Nanobody design against dihydrolipoamide succinyltransferase

The target is the bacterial dihydrolipoamide succinyltransferase component (E2) of the 2-oxoglutarate dehydrogenase complex.

Target sequence: MKIKLKLPRYGMNMEEATIVKWHKQPGDAIKEGDPLYEMETEKVTQVVEAPGDGTMIEILVEEDGIAEVGQAVCVVESA

Starting nanobody, numbered sequentially along the chain: QVQLQESGGGLVQAGGSLRLSCTYSGQTSGLYEVGWFRQAPGKERETVATITLRYGTTQYADAVKGRFTISRDNAKDTVYLEMNSLKPEDTAVYYCASLGVDYYRPSEINWGQGTQVTVSS

Here is the predicted structure of the unmutated complex.
Amino acid sequence: MKIKLKLPRYGMNMEEATIVKWHKQPGDAIKEGDPLYEMETEKVTQVVEAPGDGTMIEILVEEDGIAEVGQAVCVVESA
Amino acid sequence: QVQLQESGGGLVQAGGSLRLSCTYSGQTSGLYEVGWFRQAPGKERETVATITLRYGTTQYADAVKGRFTISRDNAKDTVYLEMNSLKPEDTAVYYCASLGVDYYRPSEINWGQGTQVTVSS
Repeated sequence: MKIKLKLPRYGMNMEEATIVKWHKQPGDAIKEGDPLYEMETEKVTQVVEAPGDGTMIEILVEEDGIAEVGQAVCVVESA
Repeated sequence: QVQLQESGGGLVQAGGSLRLSCTYSGQTSGLYEVGWFRQAPGKERETVATITLRYGTTQYADAVKGRFTISRDNAKDTVYLEMNSLKPEDTAVYYCASLGVDYYRPSEINWGQGTQVTVSS
């Protein structure tokens, strides 16, 4: 089943983040807890970990792109 | 899903101290941050202080820096706000709020019912 993963809110005042690095590429296997990407807010860089097992299908927001909280950033196929 | 229970509000003289408590329960797996907000009559709700539950990273509004301290006790599922050197301007309803990380839906802030703090001159 294909699922869009969305940029999570990692701070009560957070509205957006810049994706600075993807740790998974289309075709890569994903296990729960694996780093998926790093995002930068005004105050911190945060590693976003995979919430479950699956496969990376598509990246929707490329490196150096800005995503808003709740915006889909990638598509994964759940295991 | 997450329930928040505030306590510790009340009436205090200027220069005094209060400690607010916020106990969280329910579906608390994935909770990332807890904070205190306040709303004075006729004003918008504003951030007072926040703390992350895993690492204890804090942020404070400028108006309370040096006077208020936010802390957590993860063993008791409780976050505290120690308020010292209170001023009449600190009078407000204080709300506990929590934030969980959600990868599938937009993350929402969960709000408590609030506790009144009144600082008399």

All structures and effects on binding described here come from computational prediction, not from laboratory experiments.

1. The CDR3 edit V101I is expected to help. The starting nanobody has no reliable modelled placement on the target, whereas the mutant settles with Ile101 against the target's Tyr10. The slightly longer hydrophobic side chain probably reaches the aromatic ring more easily. This mutant becomes the parent, the best design so far and the basis for further edits.

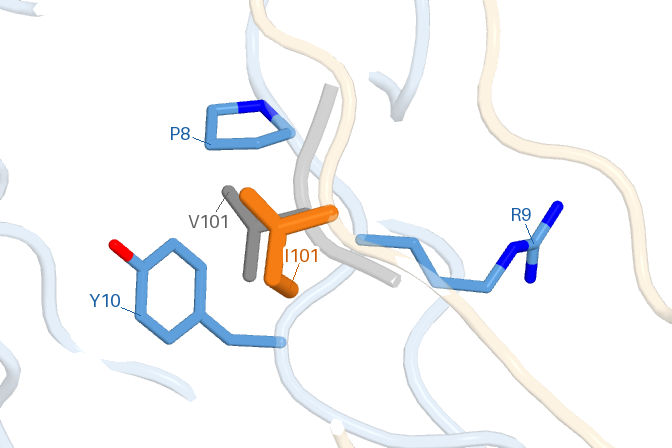
V101I near the target's Pro8, Arg9 and Tyr10, with the old side chain gray, the new one orange and target residues blue. In every panel, a dashed line is a polar contact in that particular model; the text counts only contacts that most of the models share.

2. E33Q/Y103I is predicted to weaken binding greatly, leaving no dependable pose. In the parent, Glu33 of CDR1 lies against the target's Met12 and hydrogen-bonds to its backbone. Tyr103 of CDR3 pairs with the backbone of Lys6, contacts Pro8, Val48 and Pro51, and hydrogen-bonds to Tyr10. Losing either the carboxylate or the phenol could be responsible, and neither edit is kept.

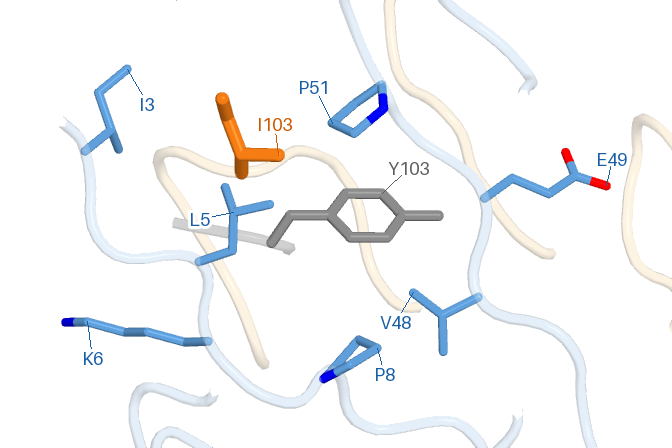
Y103I among the target's Leu5, Lys6, Pro8, Val48 and Pro51.

3. The CDR3 mutant Y103H/P106G/S107G brings a large predicted gain. His103 keeps the backbone bond to the target's Lys6 and the contact with Pro51, exchanging tyrosine's other contacts for a hydrogen bond to the Glu49 backbone. Where Pro106 rested on Gly70, Gly106 pairs backbone to backbone with Arg9. Ser107 lay against Arg9 and bonded to its backbone; Gly107 bonds to that residue through its own main chain. The binder's Ile101 also gains Pro8, while its Thr47 stops packing against Asn13. Flexible glycines may let the loop fit around Arg9, although no edit can be credited alone. All three enter the parent.

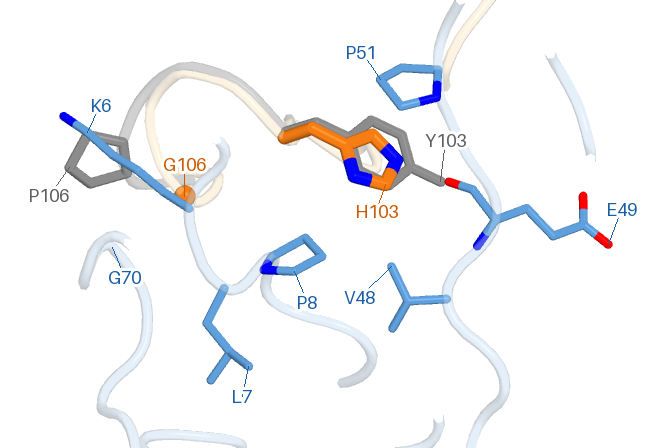
Y103H and P106G with the target's Lys6, Pro8, Glu49, Pro51 and Gly70.

4. E33Q/G35R/G100K is computed to be highly unfavorable, and no reliable complex forms. The edits alter Glu33, which holds the target's Met12, and put long cationic side chains on two glycines: Gly35 in CDR1, which grazes Met12, and Gly100 in CDR3, which grazes Arg9. Crowding near the methionine is a plausible cause. The parent stands.

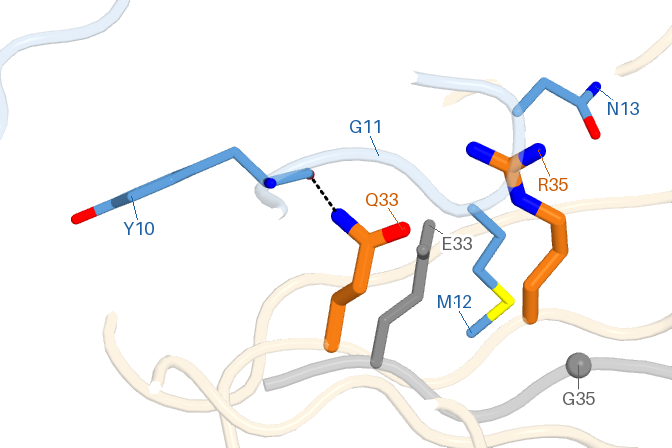
E33Q and G35R beside the target's Gly11, Met12 and Asn13.

5. D102S is expected to hurt considerably and is discarded. Asp102 in CDR3 only brushes the target's Pro8, and serine likewise brushes Pro8 and Lys6, so direct contacts explain little. The neighboring Ile101 does lose its packing against Pro8, which suggests that the aspartate helps to shape the loop.

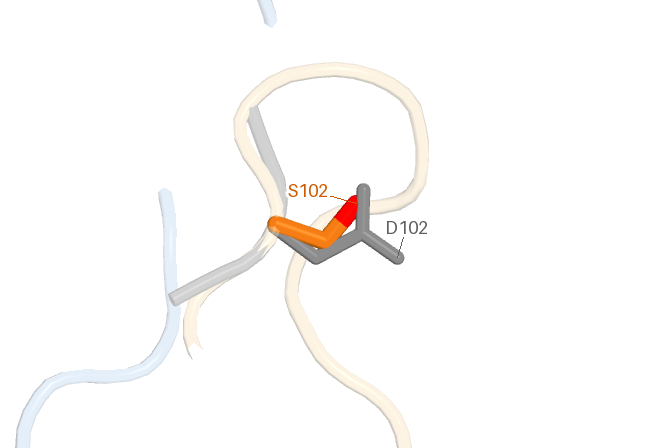
D102S, with no target residue close enough to be drawn.

6. With G107P, the predicted loss is large. Proline lies against the target's Arg9 and Val69, but the backbone hydrogen bonds from both Gly107 and Gly106 to Arg9 disappear. Proline has no amide hydrogen and restricts the main chain, and its added packing apparently cannot replace those bonds. Gly107 stays.

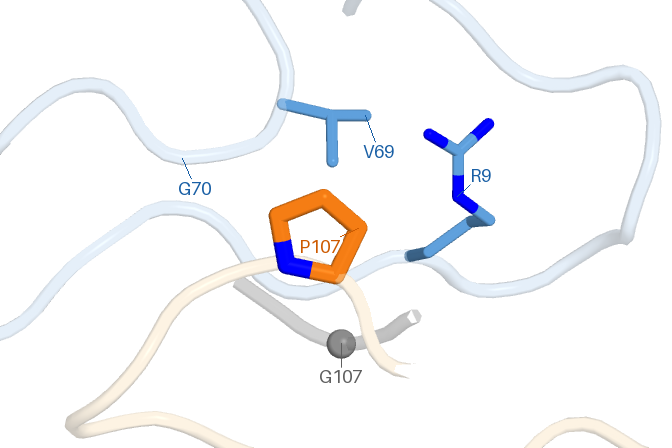
G107P near the target's Arg9, Val69 and Gly70.

7. G35I is predicted to diminish binding sharply. Gly35 makes only marginal contact with the target's Met12, and with isoleucine in its place the nanobody finds no dependable pose. Although isoleucine suits methionine chemically, its bulk probably takes up space that Met12 needs. The edit is dropped.

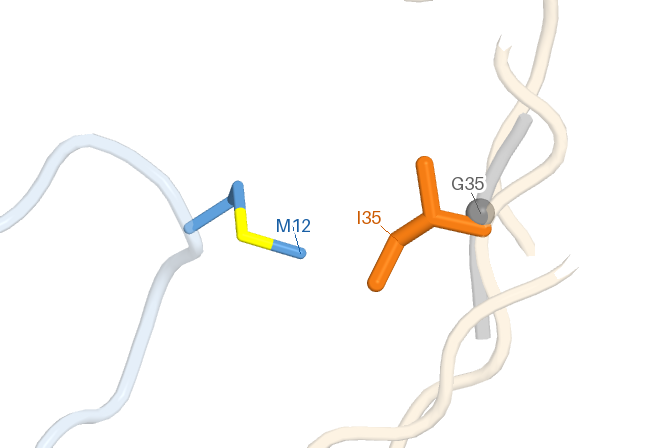
G35I next to the target's Met12.

8. G107V is computed to be unfavorable. Valine scarcely reaches the target's Arg9, and the backbone bonds that Gly106 and Gly107 make to that residue are again lost. Since valine has an amide hydrogen, the problem it shares with proline is more likely a restricted loop conformation. The parent keeps glycine.

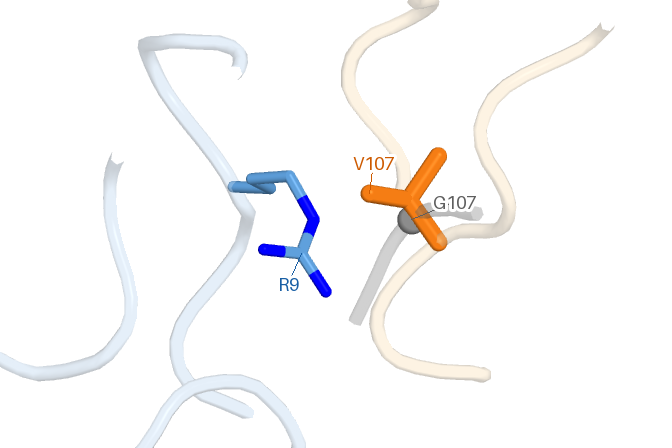
G107V beside the target's Arg9.

9. The CDR3 pair Y104N/I109V gives a large predicted loss. Tyr104 covers a hydrophobic patch formed by the target's Ile3, Leu5 and Pro51, whereas the small, polar asparagine merely skims Ile3 and Lys6. Shortening Ile109 to valine preserves contact with Met12 but forfeits Arg9. A new hydrogen bond from the binder's Gln59 to the target's Lys43 does not appear to offset the reduced packing, and the mutant is set aside.

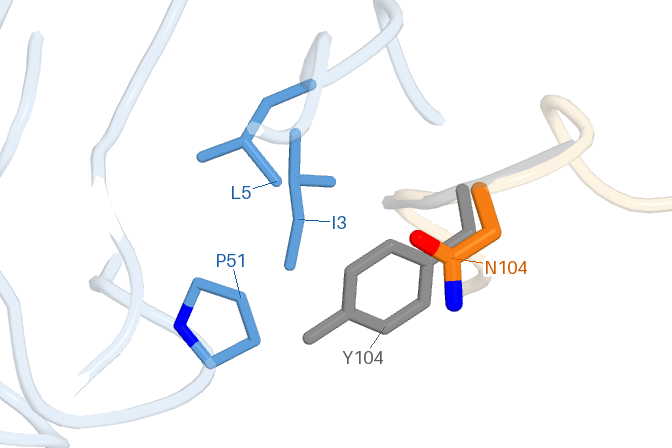
Y104N facing the target's Ile3, Leu5 and Pro51.

10. Y32Q/L99V/I109M is expected to hurt substantially. In CDR1, Gln32 retains tyrosine's contact with the target's Tyr10 and adds a hydrogen bond. In CDR3, Val99 touches Arg9, Gly11 and Met12 as leucine did, while Met109 keeps Met12 but loses Arg9. The backbone pairing with Arg9 moves from Gly106 to Gly100, the binder's Thr47 loses its hydrogen bond to Asn13, and its Ala97 leaves Met12. These scattered changes suggest a poorer seating of the target loop. None of the edits is retained.

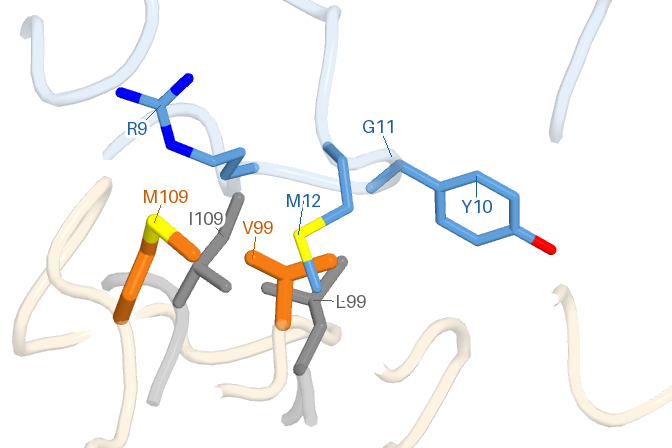
L99V and I109M around the target's Arg9, Tyr10, Gly11 and Met12.

11. S29P/G100K is predicted to boost binding. Position 29 in CDR1 has no consistent target contact as either serine or proline, and Lys100, like glycine, only grazes the target's Arg9. The framework residue Thr47 regains its packing against Asn13. Contacts at the edited sites do not explain the gain, which may reflect better organized loops. Both edits pass into the parent, and the tolerance of Lys100 here points to E33Q or G35R as the trouble in mutant 4.

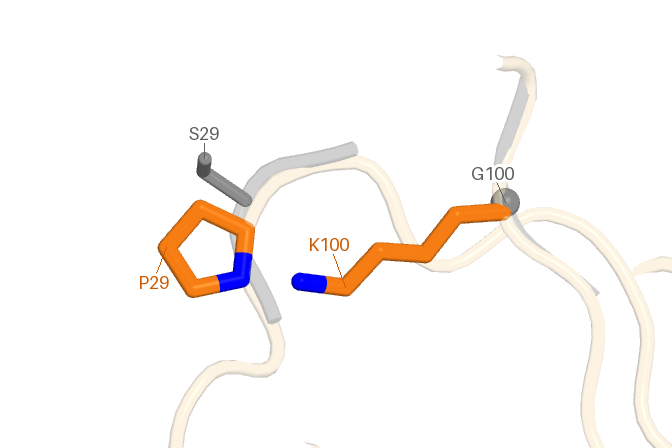
G100K and S29P, with no target residue near enough to be shown.

12. For S98T/Y104D, the computed effect is strongly unfavorable. Position 98 in CDR3 stays at the fringe of the target's Met12 with either residue. Asp104 gains a backbone hydrogen bond to Lys6 but gives up the tyrosine's packing on Ile3, Leu5 and Pro51. A short, charged side chain seems ill suited to that nonpolar patch, although Thr98 may contribute to the loss. The parent is unchanged.

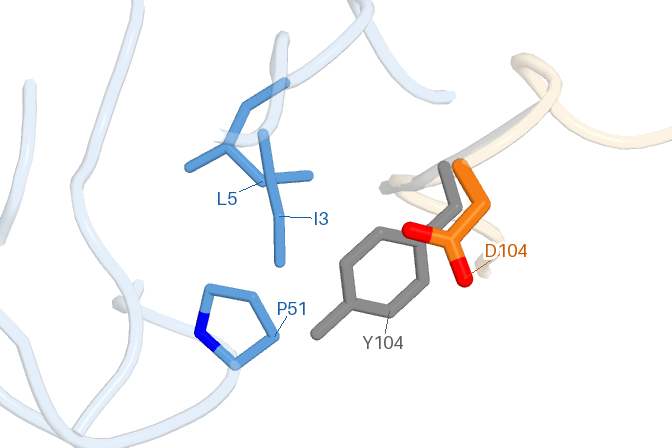
Y104D opposite the target's Ile3, Leu5 and Pro51.

13. K100P is predicted to weaken binding severely, with no reliable placement remaining. Lys100 hardly contacts the target's Arg9, so little direct interaction is at stake. Because both glycine and lysine are accommodated here, proline probably distorts the CDR3 backbone between Leu99 and Ile101, which both pack against the target. Lys100 is kept.

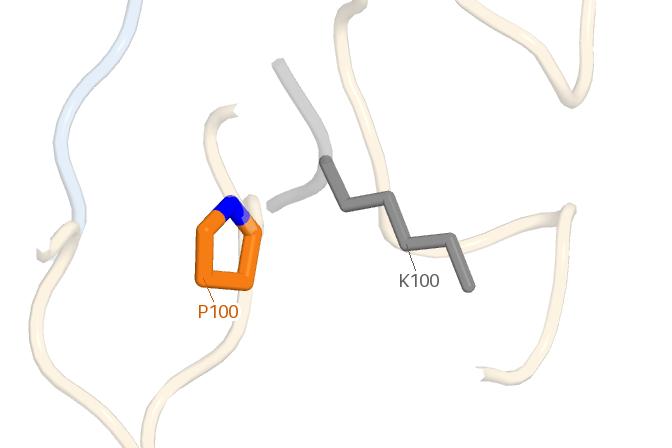
K100P, with no target residue within drawing distance.

14. A large predicted loss follows E33G/S98D/R105G, and the pose becomes uncertain. Gly33 lacks the side chain that holds the target's Met12, Asp98 places a charge near that methionine, and Gly105 removes a CDR3 arginine that lightly touched Lys6 and Gly70. The loss of Glu33 is a likely contributor, but the effects cannot be separated. The mutant is rejected.

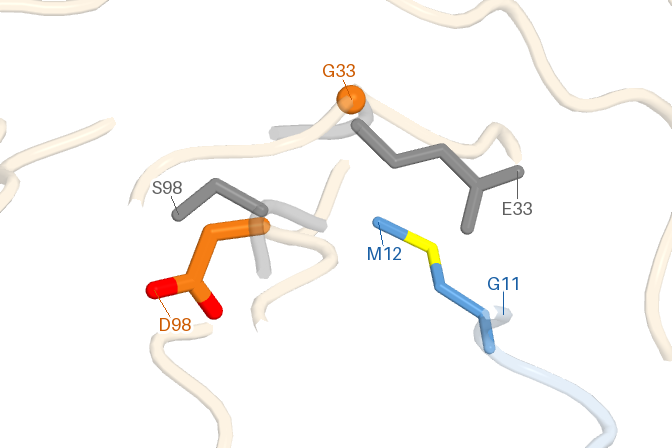
E33G and S98D near the target's Gly11 and Met12, with the mutant laid onto the parent's pose.

15. G35D/L99F/I109L is expected to hurt markedly. Asp35 presses against the target's Met12, Phe99 adds Tyr10 to leucine's contacts, and Leu109 preserves those with Arg9 and Met12. However, the binder's Tyr32 loses Tyr10, and its Glu33 loses both the packing and the hydrogen bond with Met12. The added bulk may push CDR1 away from the target. These edits are not carried forward.

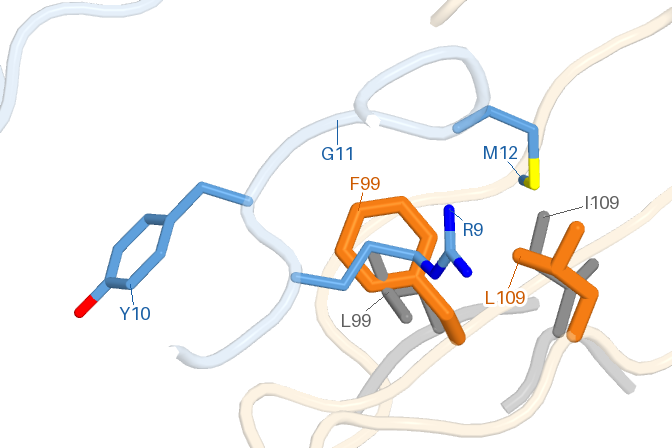
L99F and I109L alongside the target's Arg9, Tyr10, Gly11 and Met12.

16. H103I/I109Y is predicted to diminish binding greatly. Ile103 keeps the backbone bond to the target's Lys6 and extends its packing from Pro51 to Leu5 and Val48. Tyr109 retains Arg9 and Met12 and adds a hydrogen bond to the Met12 backbone. The binder's Gly107 loses its bond to Arg9, which may matter, but the contacts do not fully account for so large a loss. The parent remains.

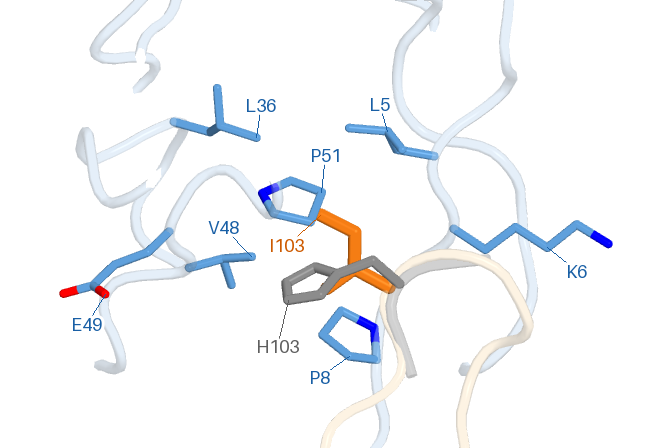
H103I among the target's Leu5, Lys6, Val48 and Pro51.

The best design overall is mutant 11, which carries S29P/G100K/V101I/Y103H/P106G/S107G. It is predicted to bind far better than the starting nanobody, and its interface is modelled with moderate confidence.

Final sequence: QVQLQESGGGLVQAGGSLRLSCTYSGQTPGLYEVGWFRQAPGKERETVATITLRYGTTQYADAVKGRFTISRDNAKDTVYLEMNSLKPEDTAVYYCASLKIDHYRGGEINWGQGTQVTVSS

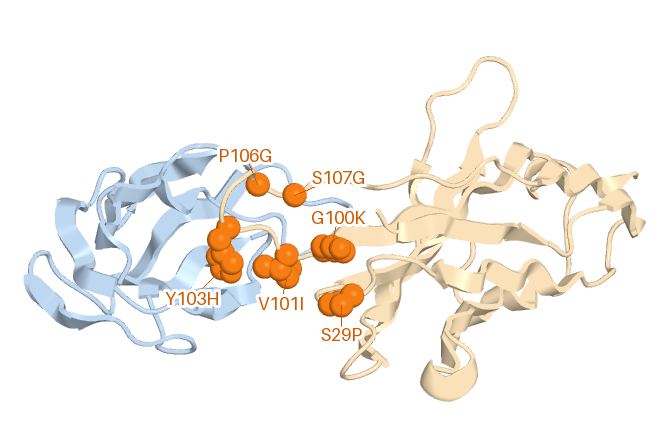
The final complex, with the target pale blue, the binder pale orange and the side chains that differ from the start as orange spheres.

The predictions favor a binder that encloses the target loop from Pro8 to Asn13, especially Met12. The binder's Phe37, Thr50, Ala97, Leu99 and Ile109 surround that methionine, Glu33 bonds to its backbone, and Gly35 appears to leave it room. On either side, Tyr32 and Ile101 offer nonpolar surface to the target's Tyr10, with Ile101 also reaching Pro8, and Thr47 hydrogen-bonds to Asn13.

The rest of the modelled interface calls for a large aromatic residue such as Tyr104 over the target's Ile3, Leu5 and Pro51, and for a CDR3 backbone able to bond to Lys6 through His103 and to Arg9 through Gly106 and Gly107. Asp102 is worth keeping despite its slight contact.

The predictions disfavor bulk at binder position 35, proline at 100, proline or valine at 107, and serine at 102. Replacing Glu33 or Ile109, or placing a small polar residue at 104, also accompanies predicted losses, though always alongside other edits. Extra contacts are not favored when they come at the expense of the hydrogen bonds to Arg9 and Met12.